Interviewer: The target is an SMI1/KNR4 family protein from Paenibacillaceae: MNIKAIYQLLRDHQITLAPGLSDKEVSQIESIYNIQFPPDLRELLQYVLPIGRSFPIWRDFSKSTMAAIRRQLDAPLEGILFDIEHNQFWHHSWGARPNHLEEAKKIACQEYLKVPPLIPVYGHRYIPSTPAEVGNPVLSVHQTDIIYYGSNLEEYFKIEYRLKAQSELDDAKIKYITFWSQLIEG

The starting design is an 88-residue minibinder: MRPRDSPEQEKERLKKRKLKIVRYYKKEAEKDVKAGLVSAEDAKEFKEFLDEIAKKSLEEAKEYFLKHYEKFIELFPDAIDELADVFK

This is the structural model for those sequences.
């Protein structure tokens, strides 16, 4: 990951940049939300912390901000549950859909415990925390309408800031992520 | 990767995505009122904005969105970001 290129891109687009997160701050965040940053997102957030409307406010430990980040972390599951109820969604790996909605939601919640957790990067863009490796793809998550929005963080930022079209993303570099890639690729 | 959609297939996918976003965020606005995060009046105005988006064609909805979205950014940023993606 070319972190200097990401830094320069954010500066060029007038994004406010605060000092990066300390090791202590990362440990606090990971403990509070029970998450693990993938290594490349961790490296970026420790290099500089982007400040802006759609960036998670990781350094703010107020109750209101923690609730907002928890909602953002839960949003992919909430979108799945919504589409189960309202848009006939059922993941192919879950076996037969039960007739009763509450049973269907219960199965979805139980299966969701097994999937790679999604960590918010910017707005509705997420990166899987597992595998605990660099180069996980960035996903654009609209309920169950989910697409790749970068083969990695560097490509994601180029796409988000229109240096590269989403249709031009490097398909050959997209790491397969259990559950999410099956949903995206069909 | 999935094969790229034809222009007609992409337009149909975006129409469906627009309607899904509207339906989702109307319910989220109701939750925000119950949680005390927004006023009932602000949520009503936002739901009316979303209803206008839903009933318009993609082209008309984009024009309507660009004219009205700024007053909803502070209270409903996630919905605005997702709609902006549709109209990109």
């Amino acid at each position: 990951m070319n972190i200097k290129a990401i830094y320069q891109l954010l500066r060029d687009h007038q994004i406010t940049l605060a000092p990066g997160l300390s090791d202590k701050e990362v440990s606090q965040i990971e403990s509070i939300y029970n998450i693990q940053f993938p290594p490349d997102l961790r490296e970026l957030l420790q290099y500089v912390l982007p400040i802006g409307r759609s960036f998670p406010i990781w350094r703010d430990f107020s109750k209101s901000t923690m609730a907002a980040i928890r909602r953002q972390l839960d949003a992919p599951l909430e979108g799945i549950l919504f589409d189960i109820e309202h848009n006939q969604f059922w993941h192919h790996s879950w076996g037969a859909r039960p007739n009763h909605l509450e049973e269907a939601k219960k199965i979805a919640c139980q299966e969701y415990l097994k999937v790679p957790p999604l960590i918010p990067v910017y707005g509705h863009r997420y990166i899987p925390s597992t595998p605990a490796e660099v180069g996980n793809p960035v996903l654009s998550v609209h309920q169950t309408d989910i697409i790749y929005y970068g083969s990695n963080l560097e490509e994601y930022f180029k796409i988000e800031y229109r240096l590269k079209a989403q249709s031009e993303l490097d398909d050959a570099k997209i790491k397969y992520i259990t559950f999410w890639s099956q949903l995206i690729e069909g | 990767m999935r094969p790229r959609d034809s222009p007609e297939q992409e337009k149909e996918r975006l129409k469906k995505r627009k309607l899904k976003i509207v339906r989702y965020y109307k319910k989220e606005a109701e939750k925000d009122v119950k949680a005390g995060l927004v006023s009932a009046e602000d949520a009503k105005e936002f739901k009316e904005f979303l209803d206008e988006i839903a009933k318009k064609s993609l082209e008309e909805a984009k024009e309507y969105f660009l004219k009205h979205y700024e007053k909803f950014i502070e209270l409903f940023p996630d919905a605005i970001d997702e709609l902006a993606d549709v109209f990109k």

Where do they meet?

Designer: The binder's first helix lies against target F82, H86, N87, H142, Q143 and D145. Its third and fourth helices face a patch of arginines and histidines, target R53, H124, R125 and H142, while its N-terminal loop reaches toward target S167 and D171. The structures, and each verdict on whether a change helps, harms or preserves binding, are computed rather than measured.

Interviewer: With that design as the parent, what does K88I do at the binder's C-terminus?

Designer: The mutant performs about as well as the parent in silico. The lysine hydrogen-bonds to target Y149 and rests against target R162, but its positive charge is close to both that arginine and target R125. Isoleucine has only a backbone hydrogen bond to R162. Relief from repulsion may offset the lost contacts. K88 stays.

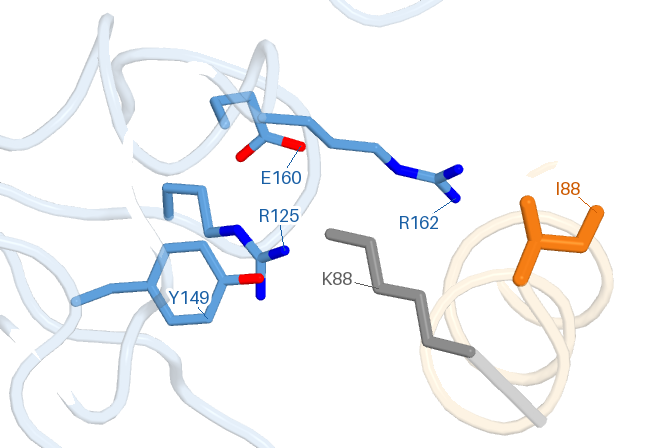
K88I near target R125, Y149, E160 and R162, with the old side chain gray, the new one orange and target residues blue. The close-ups each come from a single predicted structure, whose polar contacts are dashed; some don't hold up in repeat predictions, and the text doesn't count them.

Interviewer: What about E82A, in the fourth helix?

Designer: It is far more likely to bind, by the model, and becomes the parent. Glutamate lies against target H124 and H142 and hydrogen-bonds to the latter. Alanine keeps only the H124 contact, while binder D85 moves its hydrogen bond from H124 to H142 and binder D78 gains a backbone hydrogen bond with H124. A small side chain may let the helix settle better against the histidines.

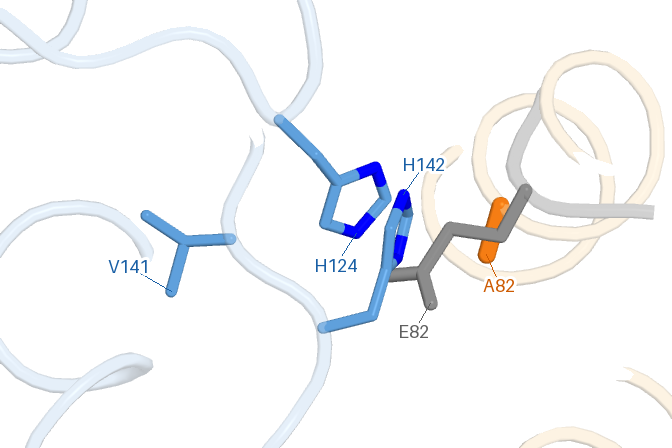
E82A beside target H124, V141 and H142.

Interviewer: And Y24K, in the first helix?

Designer: That underperforms the parent in silico, so Y24 stays. Both side chains touch target F82 and Q143, but a flexible, charged lysine is probably a poor substitute for tyrosine beside an aromatic ring. Neighbouring binder R23 also loses its contact with target F82 and a hydrogen bond to target H86, though it gains one to target N87.

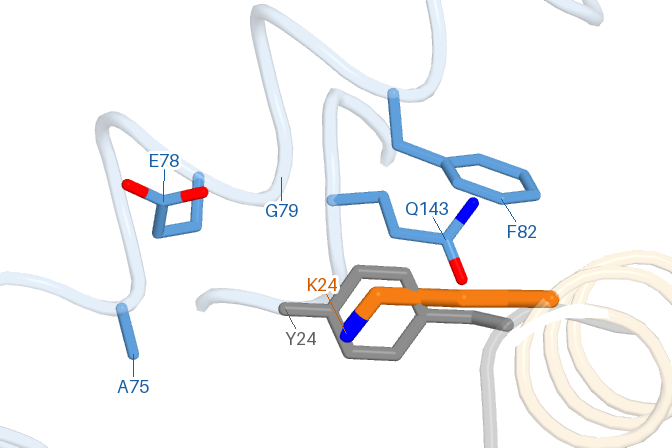
Y24K with target A75, E78, G79, F82 and Q143.

Interviewer: R4E reverses a charge in the N-terminal loop. What happens?

Designer: By the model, binding is about as likely as before. In this parent, R4 forms a salt bridge with target D171, whereas glutamate finds no lasting partner. The bridge therefore seems to contribute little. The change is not carried forward.

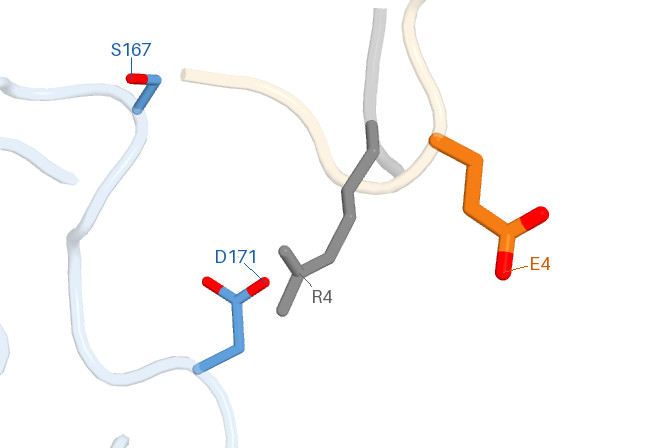
R4E with target S167 and D171.

Interviewer: How does M1A fare, in the same loop?

Designer: It comes out level with the parent in silico. Methionine has no settled contact here, and alanine rests against target D171. A small contact at a mobile chain end probably counts for little, and M1 remains.

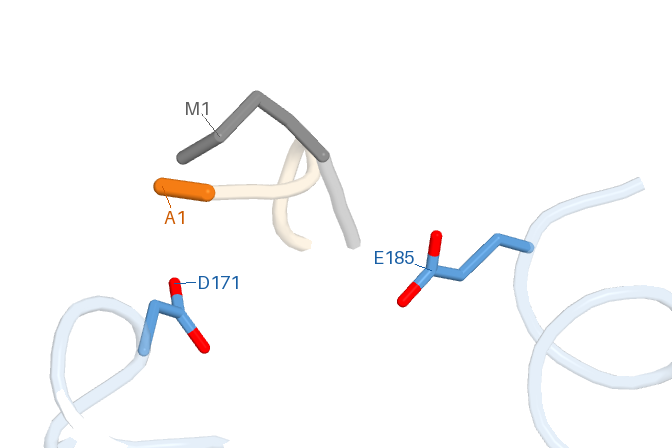
M1A with target D171 and E185.

Interviewer: What does R23I do in the first helix?

Designer: The mutant is about as likely to bind as the parent, by the model. Arginine lies against target F82 and H86, hydrogen-bonding to the histidine's side chain and backbone. Isoleucine merely grazes F82. The contacts don't explain why giving up so much costs so little. The parent keeps R23.

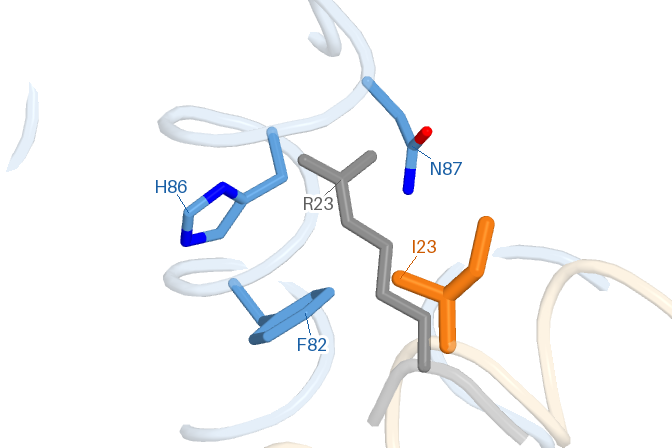
R23I beside target F82, H86 and N87.

Interviewer: And R4G, back in the loop?

Designer: It outperforms the parent by a wide margin in silico. The salt bridge to target D171 goes, and glycine makes no stable contact itself. However, binder M1 gains a backbone hydrogen bond to target Q166, binder P3 settles on target Y148, and binder R13 meets target D145. Glutamate also removes the bridge, without benefit, so the likely explanation is glycine's backbone freedom, which could let the loop lie differently. The parent now carries R4G/E82A.

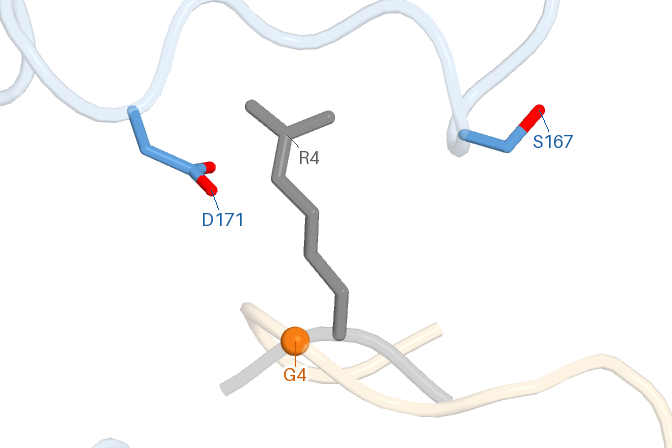
R4G with target S167 and D171.

Interviewer: What comes of I73E, in the third helix?

Designer: It is far less likely to bind, by the model, and is set aside. Isoleucine leans on target R53, and glutamate keeps that contact while adding a salt bridge. Elsewhere, though, binder P3 leaves target Y148, and binder R13 loses its packing and salt bridge with target D145. The new pairing may draw the binder toward R53 at the expense of those contacts.

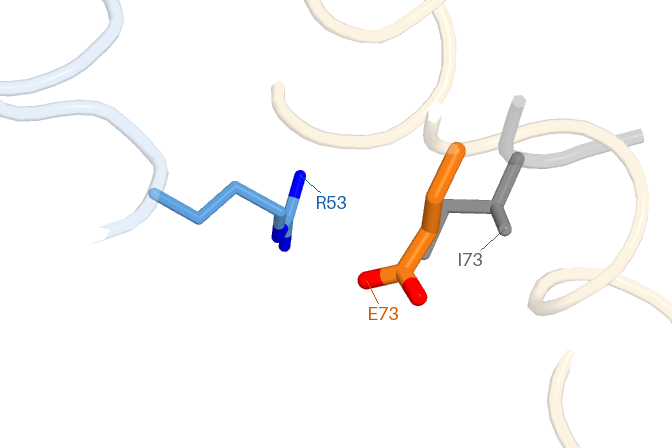
I73E beside target R53.

Interviewer: How about D81K, in the fourth helix?

Designer: This mutant underperforms badly in silico. Aspartate touches and hydrogen-bonds to target H124. With lysine, the model cannot place the binder reliably, so there are no new contacts to interpret. A positive charge near target R53 and R125 is plausibly repelled. D81 stays.

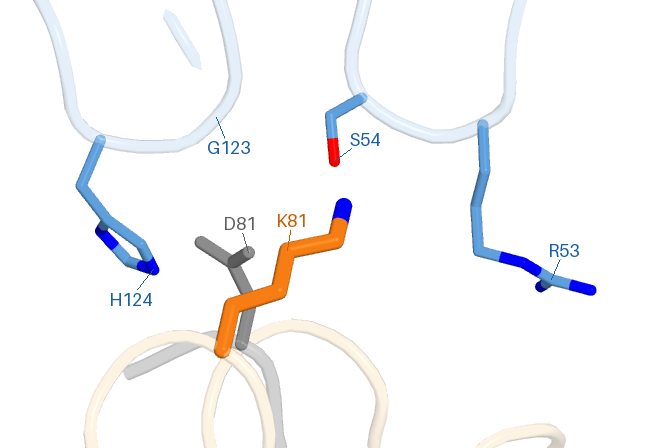
D81K with target R53, S54, G123 and H124.

Interviewer: What does A82Q do next door?

Designer: It makes binding less likely, by the model. Alanine only brushes target H124 and H142 in this parent. Glutamine presses on both and hydrogen-bonds to H142, much as the original glutamate does, while binder Y25 loses a hydrogen bond to H124. Since glutamine is neutral, this suggests that size matters here even without a charge. Alanine is retained.

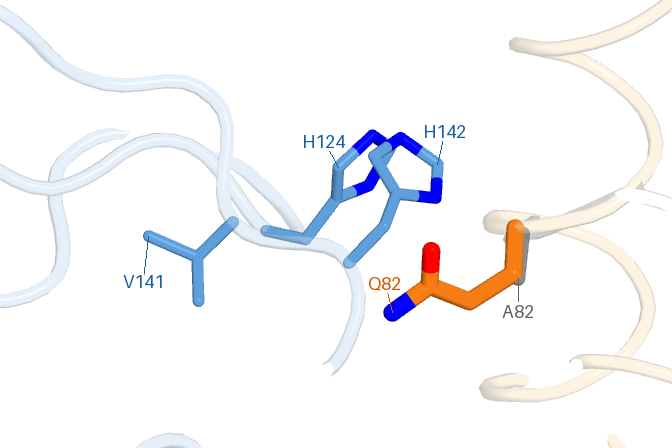
A82Q beside target H124, V141 and H142.

Interviewer: Y24F removes a hydroxyl from the first helix. How does it compare?

Designer: It underperforms the parent by a large margin in silico, so tyrosine stays. Phenylalanine still meets target F82 and Q143 and adds target E78. Yet binder P3 loses target Y148, and binder R13 no longer lies against target D145 and I147. The hydroxyl has no evident hydrogen-bond partner on the target, so the local contacts don't explain the drop, although the binder may sit differently without it.

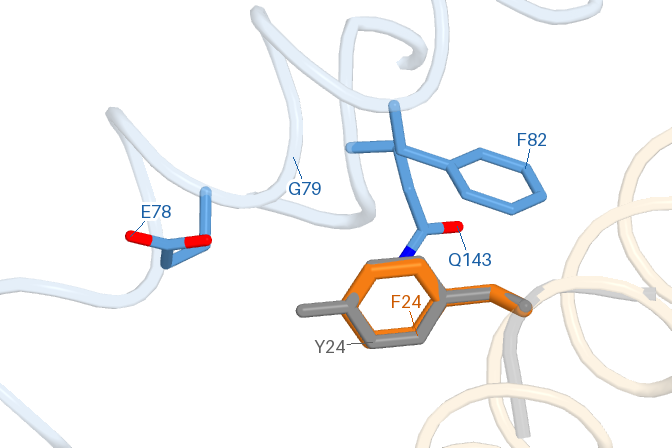
Y24F with target E78, G79, F82 and Q143.

Interviewer: And R23Y beside it?

Designer: By the model, that mutant is less likely to bind, and it is dropped. Tyrosine keeps the contacts with target F82 and H86 and a hydrogen bond to the histidine's side chain, but loses the one to its backbone. That loss is unlikely to be the whole cause, because isoleucine gives up both bonds without penalty in an earlier parent. The bulky ring may instead disturb its neighbours, as binder K20 parts from target N87.

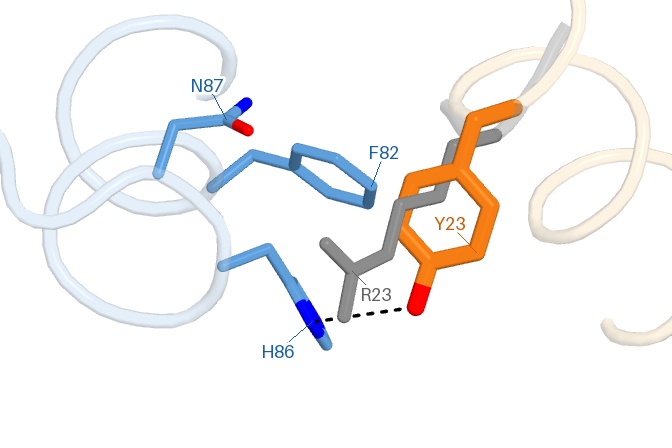
R23Y beside target F82, H86 and N87.

Interviewer: What about R17L, earlier in that helix?

Designer: It outperforms the parent in silico. Arginine lies across target H142 and D145, with a salt bridge to D145 and a hydrogen bond to its backbone. Leucine gives up those polar bonds but covers the same residues. It may supply the useful packing at a lower cost in shedding water and losing flexibility, while binder R13 still pairs with D145. The change joins R4G/E82A in the parent.

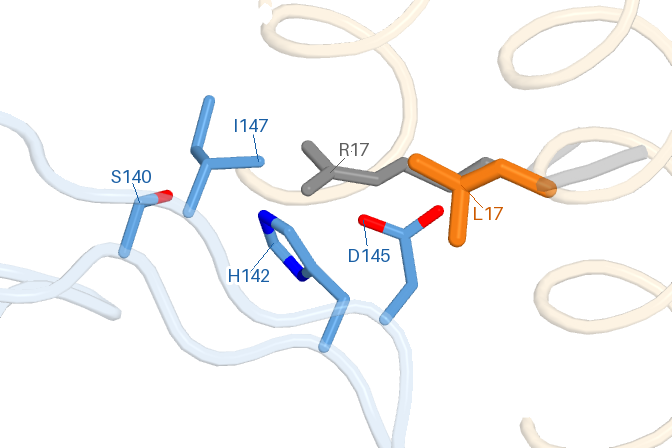
R17L with target S140, H142, D145 and I147.

Interviewer: How does A82L fare in that parent?

Designer: Binding becomes far less likely, by the model. Alanine touches target H124, while leucine reaches both H124 and H142, and binder I73 loses contact with target R53. Acidic, neutral polar and hydrophobic side chains all trail alanine here, which suggests there is little room. A82 stays.

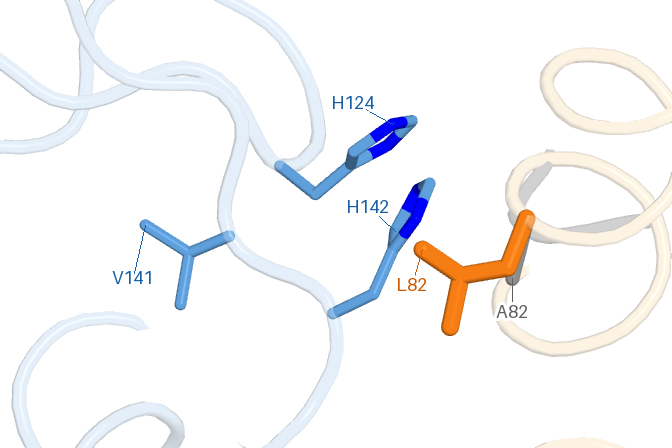
A82L beside target H124, V141 and H142.

Interviewer: And D81T?

Designer: In silico it roughly matches the parent, which is kept. Aspartate now only skims target S54, G123 and H124. Threonine hydrogen-bonds to H124, and binder A82 gains a backbone hydrogen bond to the same histidine, without a net benefit. Taken with D81K, this suggests that the position can do without a negative charge but does not tolerate a long, positive side chain.

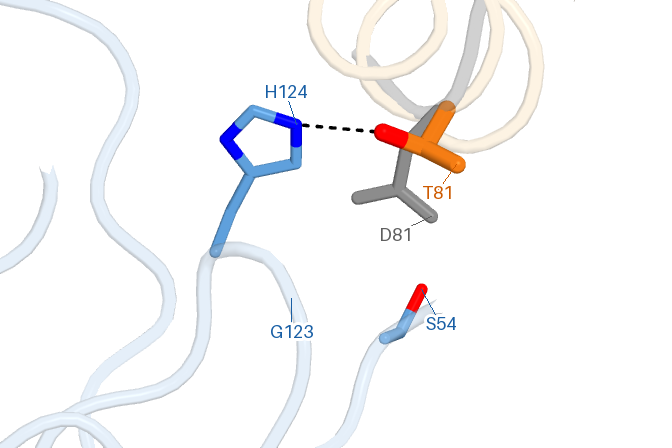
D81T with target S54, G123 and H124.

Interviewer: What does R2P do to the N-terminal loop?

Designer: The mutant underperforms in silico, so R2 remains. Arginine makes only glancing contact with target I146, I147 and I184. Proline sits against I147 and binder M1 reaches target S167, but binder P3 comes off target Y148. Consecutive prolines may stiffen the loop into a less suitable shape.

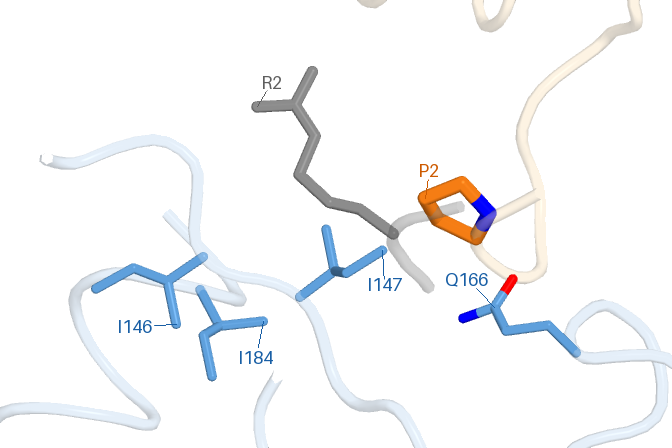
R2P with target I146, I147, Q166 and I184.

Interviewer: Which design is best overall?

Designer: The R4G/R17L/E82A mutant, which is far more likely to bind than the start, by the model, and has a confidently predicted interface. Its sequence is: MRPGDSPEQEKERLKKLKLKIVRYYKKEAEKDVKAGLVSAEDAKEFKEFLDEIAKKSLEEAKEYFLKHYEKFIELFPDAIDALADVFK

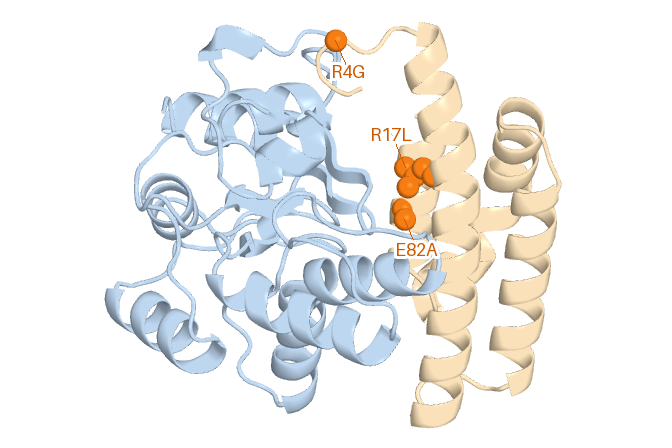
The whole complex, with the target pale blue, the binder pale orange and the R4G/R17L/E82A changes as orange spheres.

Interviewer: So what does this target want from a binder?

Designer: Along the binder's first helix, the predictions favor leucine at 17 against target H142 and D145, and tyrosine at 24 against target F82 and Q143. Around them, binder R13 pairs with target D145, and binder K20, R23 and K27 cover target N87, H86 and F82. Position 23 accepts arginine or isoleucine.

On the binder's third and fourth helices, they favor isoleucine at 73 against target R53, aspartate or threonine at 81, and a small alanine at 82 beside target H124, with binder D85 engaging target R125 and H142. In the N-terminal loop they favor glycine at 4, with binder P3 resting on target Y148. Both end residues tolerate the changes tried.

The predictions argue against larger side chains at binder position 82, lysine at 81, glutamate at 73, lysine or phenylalanine at 24, tyrosine at 23 and proline at 2. They favor judging a change by how the whole interface settles, since an added salt bridge or hydrogen bond can accompany weaker predicted binding.